# Fitting a helical minibinder to a KTSC domain

The site on this bacterial KTSC domain-containing protein posed a mixed chemical problem: aromatic and small nonpolar side chains lay among arginines, asparagines and an aspartate. A binder had to cover the nonpolar surface while leaving the polar groups with partners or access to water. All structures and effects described here were predicted, and none rests on measurement.

Target sequence: MIMQPVASSNLVSVGYDDSVNTLYIQFRNGTYKYYNVPNNVYRGLLNAPSKGRYHDAFIKNRYQYSRA

Starting minibinder, 82 residues: NDEELEGLTAEEFSGAMVDMIFDMSEQGISARAIKRRLARLTRKAYRRFRAKGDRDSMDFIRSNYPLLLALVERLAEEAANQ

Co-folded model of the target and the binder:
């Protein structure tokens, strides 16, 4: 799994491990793992014009997470 | 604006709806008005994917709709507490 830099004021990079449906998001203050995230939600994040807004709407309180 | 949405994938549409909701909320537009526009645009998108037989896109939009409604309510609540 490789982290991809993204154009965002809040997110620095994202990665996704298809084998275990785990989304990684690097914020300016640390990296977080989100568990059981469907691939199409990850693709939605990548395609979102504002990834911070997308994370807030669809990821932040929807999936269990831990600090990576 | 409605025609710009017709070419979007379900993923792109959902992201556009998030941005619309934030933008309208920042402009002071009521939760009721935001929900009405969201409902109209979502129904149109759903019908478009149904016409194509695109079940995955239909399911994605359907699963996201409650989250978008919750976003509208949360932003309205936050604005009222400022």
């Amino acid at each position: 799994m490789i982290m991809q830099p993204v154009a965002s004021s809040n997110l620095v990079s994202v990665g996704y491990d298809d084998s275990v449906n785990t989304l990684y998001i690097q914020f300016r203050n640390g990296t977080y793992k989100y568990y059981n995230v469907p691939n199409n939600v990850y693709r939605g994040l990548l395609n979102a014009p504002s990834k911070g807004r997308y994370h807030d709407a669809f990821i932040k309180n929807r999936y269990q997470y831990s600090r990576a | 604006n409605d025609e710009e949405l017709e070419g979007l994938t379900a993923e792109e549409f959902s992201g556009a709806m998030v941005d619309m909701i934030f933008d309208m909320s920042e402009q002071g537009i009521s939760a009721r008005a935001i929900k009405r526009r969201l409902a109209r645009l979502t129904r149109k998108a759903y019908r478009r994917f149904r016409a194509k037989g695109d079940r995955d896109s239909m399911d994605f939009i359907r699963s996201n709709y409650p989250l978008l409604l919750a976003l509208v309510e949360r932003l309205a609540e936050e604005a009222a507490n400022q």

Binder helices 2 and 4 formed the starting interface. Their residues S14, V18, N64, L67 and L68 gathered around target F58. Salt bridges joined binder E11 to target R43, binder D19, D23 and E26 to target R53, and binder R74 to target D56.

## Design 1: E12Q/A16V/N64F/L71Y

The predicted consequence of E12Q/A16V/N64F/L71Y was strengthened binding. On helix 2, Q12 settled against target N47 and V16 grazed target P49. On helix 4, F64 replaced an amide with a ring beside target F58, and Y71 met target A57 more fully than leucine had.

Binder S14 and V18 also engaged target Y54, while binder E26 lost its salt bridge. Better surface coverage may explain the gain, although no single change could be credited. This became the working design.

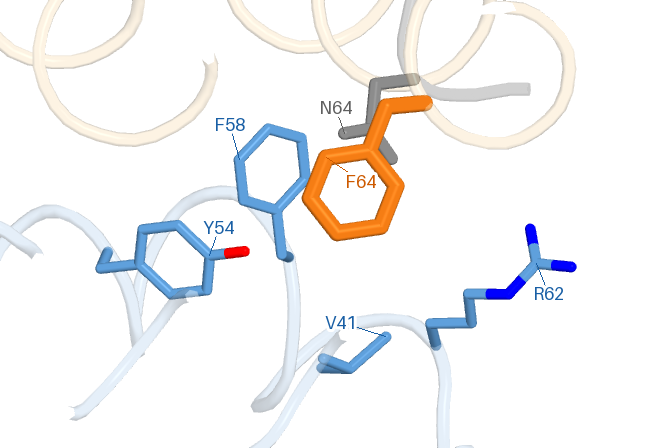
N64F beside target V41, Y54, F58 and R62, with the old side chain in gray, the new one in orange and target residues in blue. Only one of the repeated predictions is pictured each time, with dashes for its possible hydrogen bonds; only those that persist from model to model count as bonds in the text.

## Design 2: S14N

Binding after S14N was predicted to be about the same. Asparagine kept this helix 2 position against target F58 but lost serine's hydrogen bond to target Y54. New contacts elsewhere, including binder F64 with target N40, may have compensated. The working design kept serine.

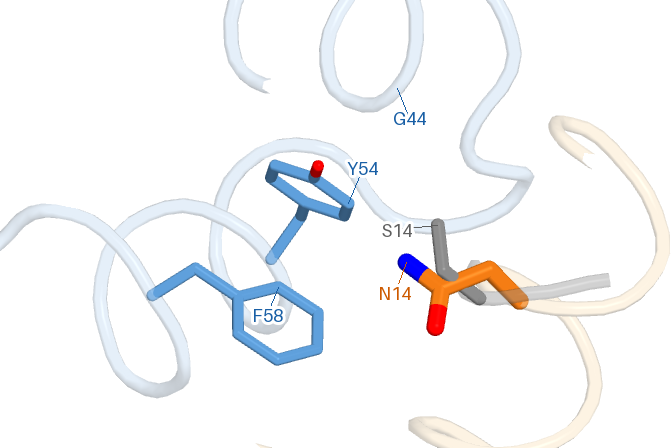
S14N near target G44, Y54 and F58.

## Design 3: L68H

In terms of predicted binding, L68H made the binder far superior to the working design, and it was adopted. Leucine and histidine both lay against target F58 from helix 4. Binder E11, V16 and F60 gained contact with target N47, P49 and R43, respectively, while the binder's S14 hydrogen bond and D23 salt bridge disappeared.

Histidine's flat, polar ring may suit the surroundings of target F58 better than an aliphatic branch, but the contacts did not explain so large a gain.

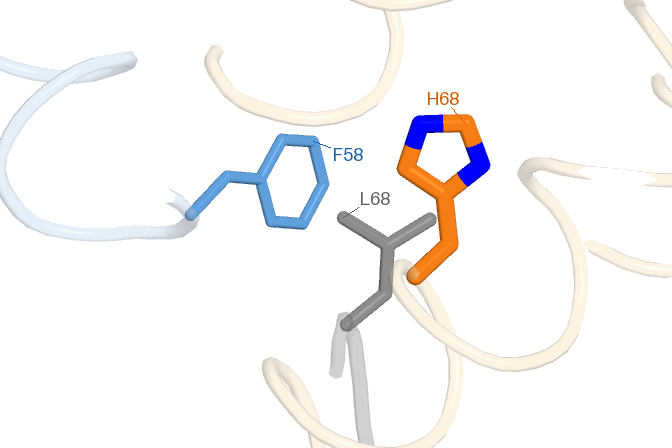
L68H next to target F58.

## Design 4: E11K/Q12A/D23L/S63N

E11K/Q12A/D23L/S63N weakened the computed binding. Binder K11 put a positive charge near target R43, where glutamate had formed a salt bridge, and binder N63 lost serine's hydrogen bond to target N40. Binder positions 12 and 23 had little contact to lose. Repulsion and the missing hydrogen bond were plausible causes, neither tested alone, and the set was dropped.

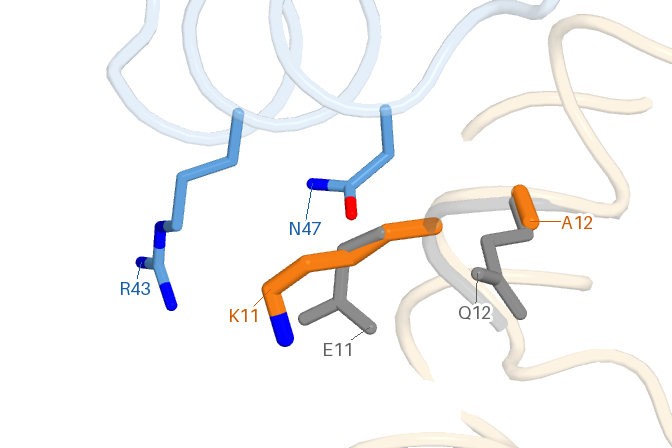
E11K and Q12A with target R43 and N47.

## Design 5: E77R

Modelled binding after E77R stayed about level. Neither side chain at this helix 4 position held a lasting contact with the target, which probably explains why reversing the charge mattered so little. The change was not kept.

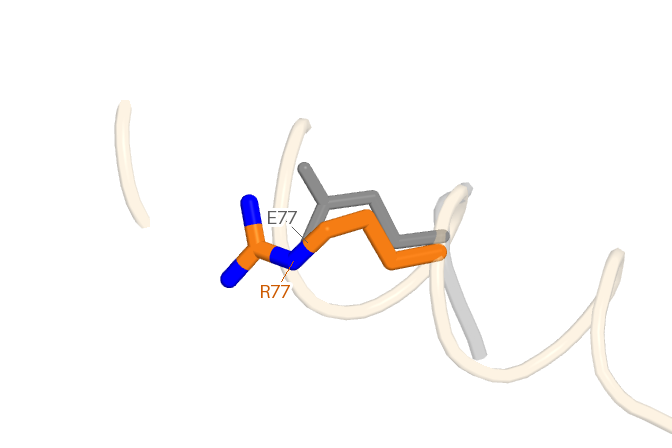
E77R, with no target residue near enough to be drawn.

## Design 6: Y71F

Y71F was predicted to make the binder inferior to the working design. The ring still rested on target A57, and binder D23 regained its salt bridge to target R53. The result suggested a role for the tyrosine hydroxyl, perhaps in keeping the ring's tip compatible with polar surroundings, although no hydrogen bond accounted for it. Tyrosine stayed.

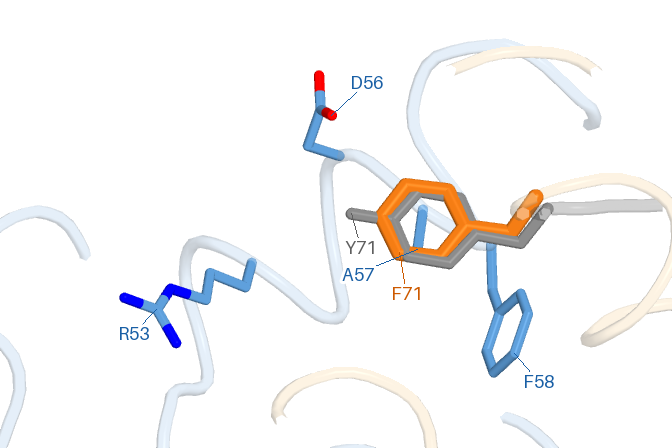
Y71F among target R53, D56, A57 and F58.

## Design 7: D23Y

The computed consequence of D23Y was preserved binding. Aspartate on helix 2 had only brushed target R53, and tyrosine did likewise. With binder D19 already pairing with that arginine, an acid at position 23 appeared dispensable. The working design was unchanged.

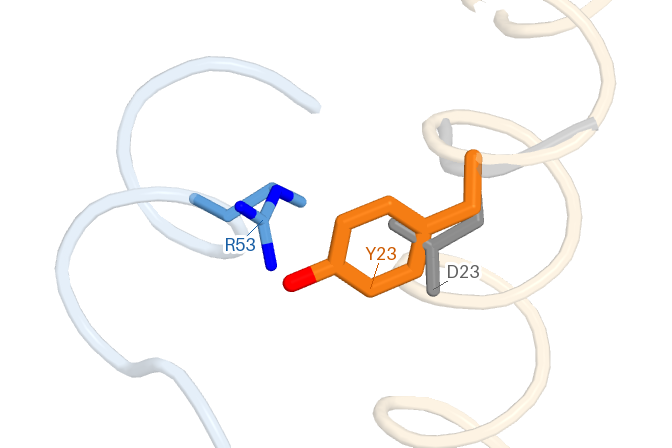
D23Y beside target R53.

## Design 8: F64L

Binding after F64L was expected to be much the same. Phenylalanine had spanned target N40, V41 and F58, whereas the smaller leucine retained only N40. Binder S14 recovered its hydrogen bond to target Y54, possibly offsetting the loss. The ring seemed nonessential but remained in the working design.

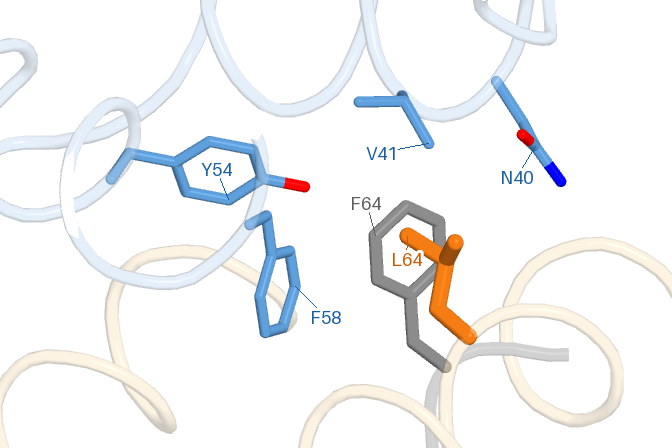
F64L with target N40, V41, Y54 and F58.

## Design 9: Y71N

For predicted binding, Y71N left the binder below the working design and was set aside. Asparagine stayed against target A57 and added a hydrogen bond to its backbone. Binder D23 and E26 paired with target R53, while binder S63 lost its hydrogen bond to target N40. The added polar contacts apparently could not replace what the tyrosine had supplied.

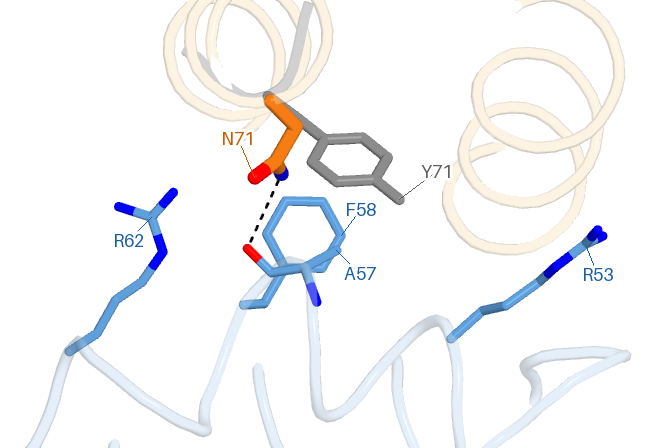
Y71N near target R53, A57, F58 and R62.

## Design 10: S63G/F64M/L67M/Y71L

The modelled consequence of S63G/F64M/L67M/Y71L was weakened binding. Along helix 4, G63 lost the hydrogen bond to target N40, M64 gave up target V41, and M67 exchanged target R62 for V41. Binder L71 still met target A57, but binder R74 now sat near the like charge of target R62.

Losing aromatic surface and placing glycine in a helix could both have contributed. None of these changes was retained.

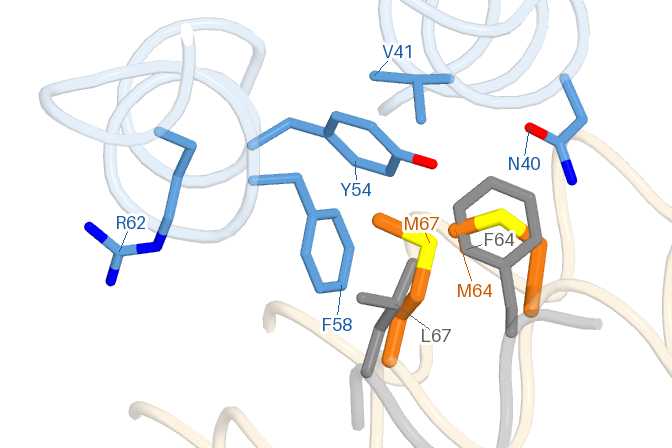
F64M and L67M with target N40, V41, Y54, F58 and R62.

## Design 11: L67R

Predicted binding after L67R was essentially unchanged. Arginine preserved leucine's contact with target F58, plausibly through its aliphatic stem, but not the contact with target R62. Binder R74 again approached that positively charged residue, without an evident net cost. Leucine was kept.

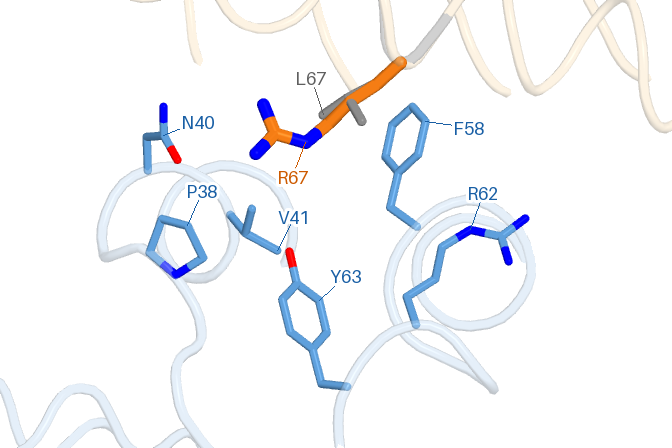
L67R near target N40, V41, F58 and R62.

## Design 12: V18W/D19I/D23Y/R74H

V18W/D19I/D23Y/R74H made the binder far inferior to the working design in predicted binding, and was discarded. The variant could not be placed reliably on the target, so only the old contacts offered clues. Binder V18 had nestled among target R53, Y54, A57 and F58, where tryptophan may not fit. The set also removed the charges with which binder D19 and R74 had paired with target R53 and D56.

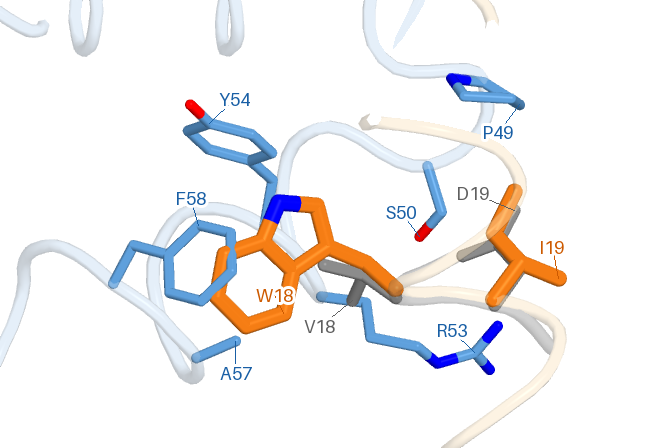
V18W and D19I laid onto the earlier design's pose, near target P49, R53, Y54, A57 and F58.

## Design 13: S14W/D19E/F60W/H68I

S14W/D19E/F60W/H68I greatly weakened the computed binding. Binder W14 and I68 lay against target F58, binder E19 kept the salt bridge to target R53, and binder W60 traded target R43 for G44. Binder V18 lost target Y54, and the binder's S63 hydrogen bond broke.

The bulky tryptophans may have shifted the helices, but their effect could not be separated from the loss of histidine. The working design stood.

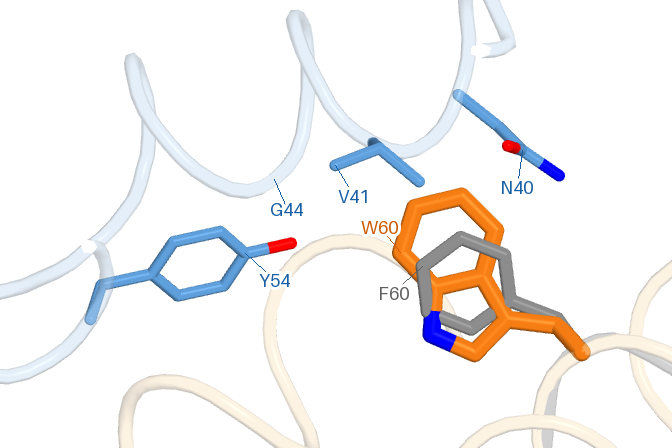
F60W with target N40, V41, G44 and Y54, the old binder laid onto the new pose.

## Design 14: S14T

Binding after S14T was predicted to be stronger, and threonine entered the working design. Like serine, it made only glancing contact with target Y54 and F58, so the contacts left the gain unexplained. Its extra methyl group may have filled a little space while preserving a small hydroxyl-bearing side chain.

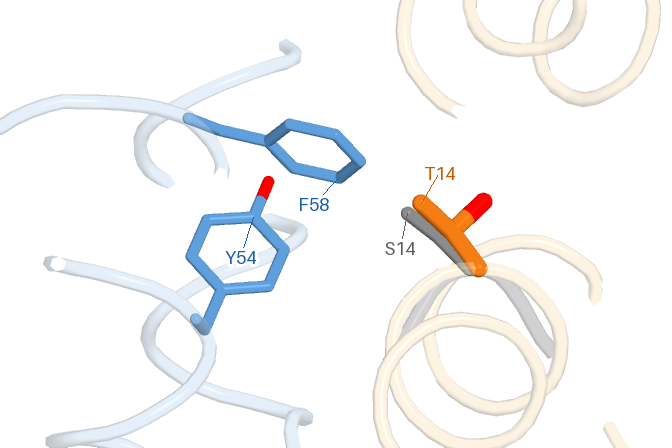
S14T beside target Y54 and F58.

## Design 15: V16A/L67F/Y71F/R74S

In modelled binding, V16A/L67F/Y71F/R74S put the binder far behind the working design. No trustworthy bound arrangement emerged. The set shortened binder V16, which had touched target P49, enlarged binder L67 beside target F58, and repeated the unfavorable Y71F. It also removed binder R74, which had held both the side chain and backbone of target D56. These costs may have accumulated, and the set was dropped.

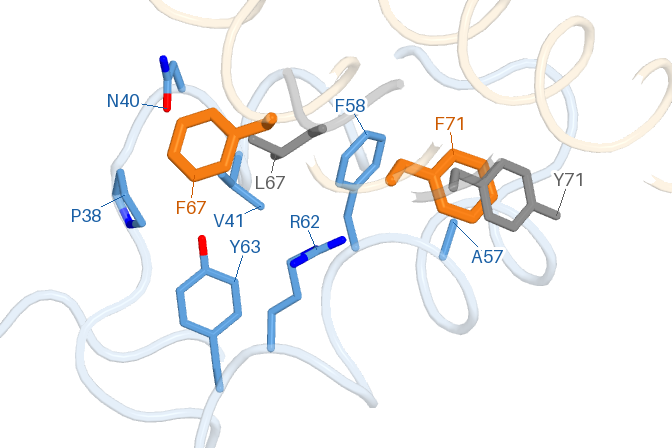
L67F and Y71F with target N40, V41, A57, F58 and R62.

## Design 16: E4A

The expected consequence of E4A was preserved binding. This helix 1 position had no persistent target partner as either glutamate or alanine, consistent with a place outside the interface. Glutamate remained.

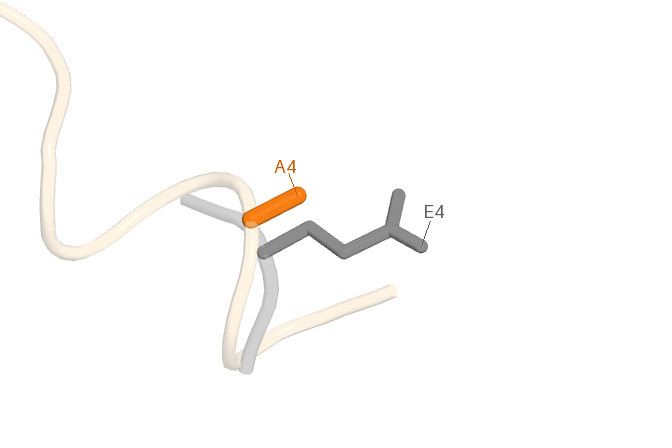
E4A, with no target residue within drawing distance.

## Design 17: H68L

Computed binding after H68L was far weaker, so histidine stayed. The restored leucine still contacted target F58, and the contacts again offered no explanation. The reversal nevertheless agreed with design 3 and showed that the preference for histidine held with binder T14 present.

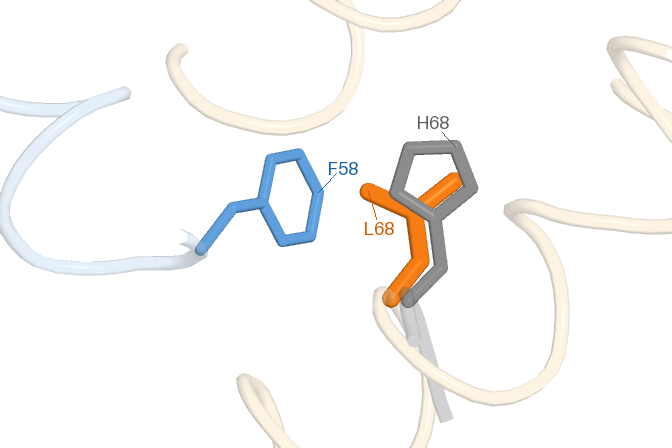
H68L next to target F58.

## Design 18: Y71A

Y71A was predicted to leave the binder far inferior to the working design. Alanine scarcely reached target A57, which tyrosine had covered. New contacts from binder F22 to target D56 and binder E26 to target R53 evidently did not compensate. The penalty exceeded those for phenylalanine and asparagine, suggesting that reach mattered as well as chemistry. Tyrosine was retained.

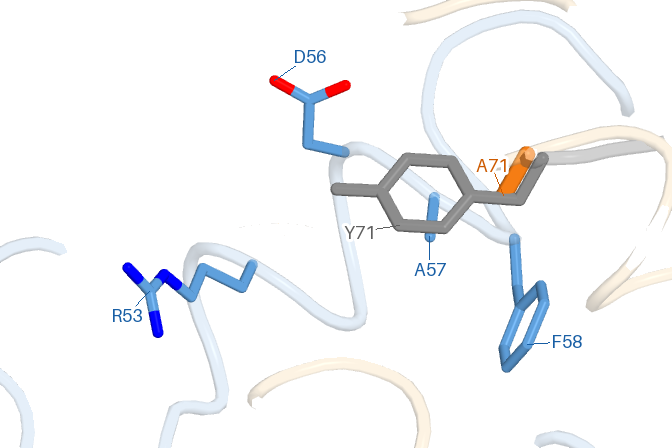
Y71A among target R53, D56, A57 and F58.

## The resulting binder and what the target favored

The best design carried E12Q/S14T/A16V/N64F/L68H/L71Y. Its interface was modelled with confidence, and its predicted binding was far better than at the start.

Final sequence: NDEELEGLTAEQFTGVMVDMIFDMSEQGISARAIKRRLARLTRKAYRRFRAKGDRDSMDFIRSFYPLHLAYVERLAEEAANQ

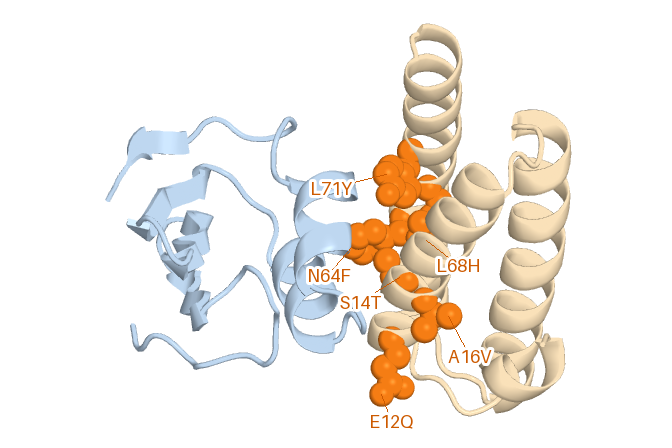
The whole final complex, with the target in pale blue, the binder in pale orange and side chains that differ from the start as orange spheres.

The predictions favored a close fit around target A57 and F58. The clearest preferences were binder H68 against F58 and binder Y71 over A57, both rings bearing polar groups, along with a small threonine at binder position 14. Compact V18 and nonpolar V16, F22, F60, F64 and L67 completed the binder's face, with leucine tolerated at 64 and arginine at 67.

Around this patch, the favored design paired binder E11 with target R43, D19 with target R53, R74 with target D56, and S63 with target N40. Support for these polar pairs, and for keeping V18 small, came only from contacts and combined changes. Binder positions 4, 23 and 77 were indifferent to the single changes tried.

The predictions argued most directly against leucine at binder position 68 and against trimming Y71, even by its hydroxyl. Less directly, they discouraged a positive charge facing target R43, removal of the retained salt bridges, and tryptophan at binder positions 14, 18 or 60.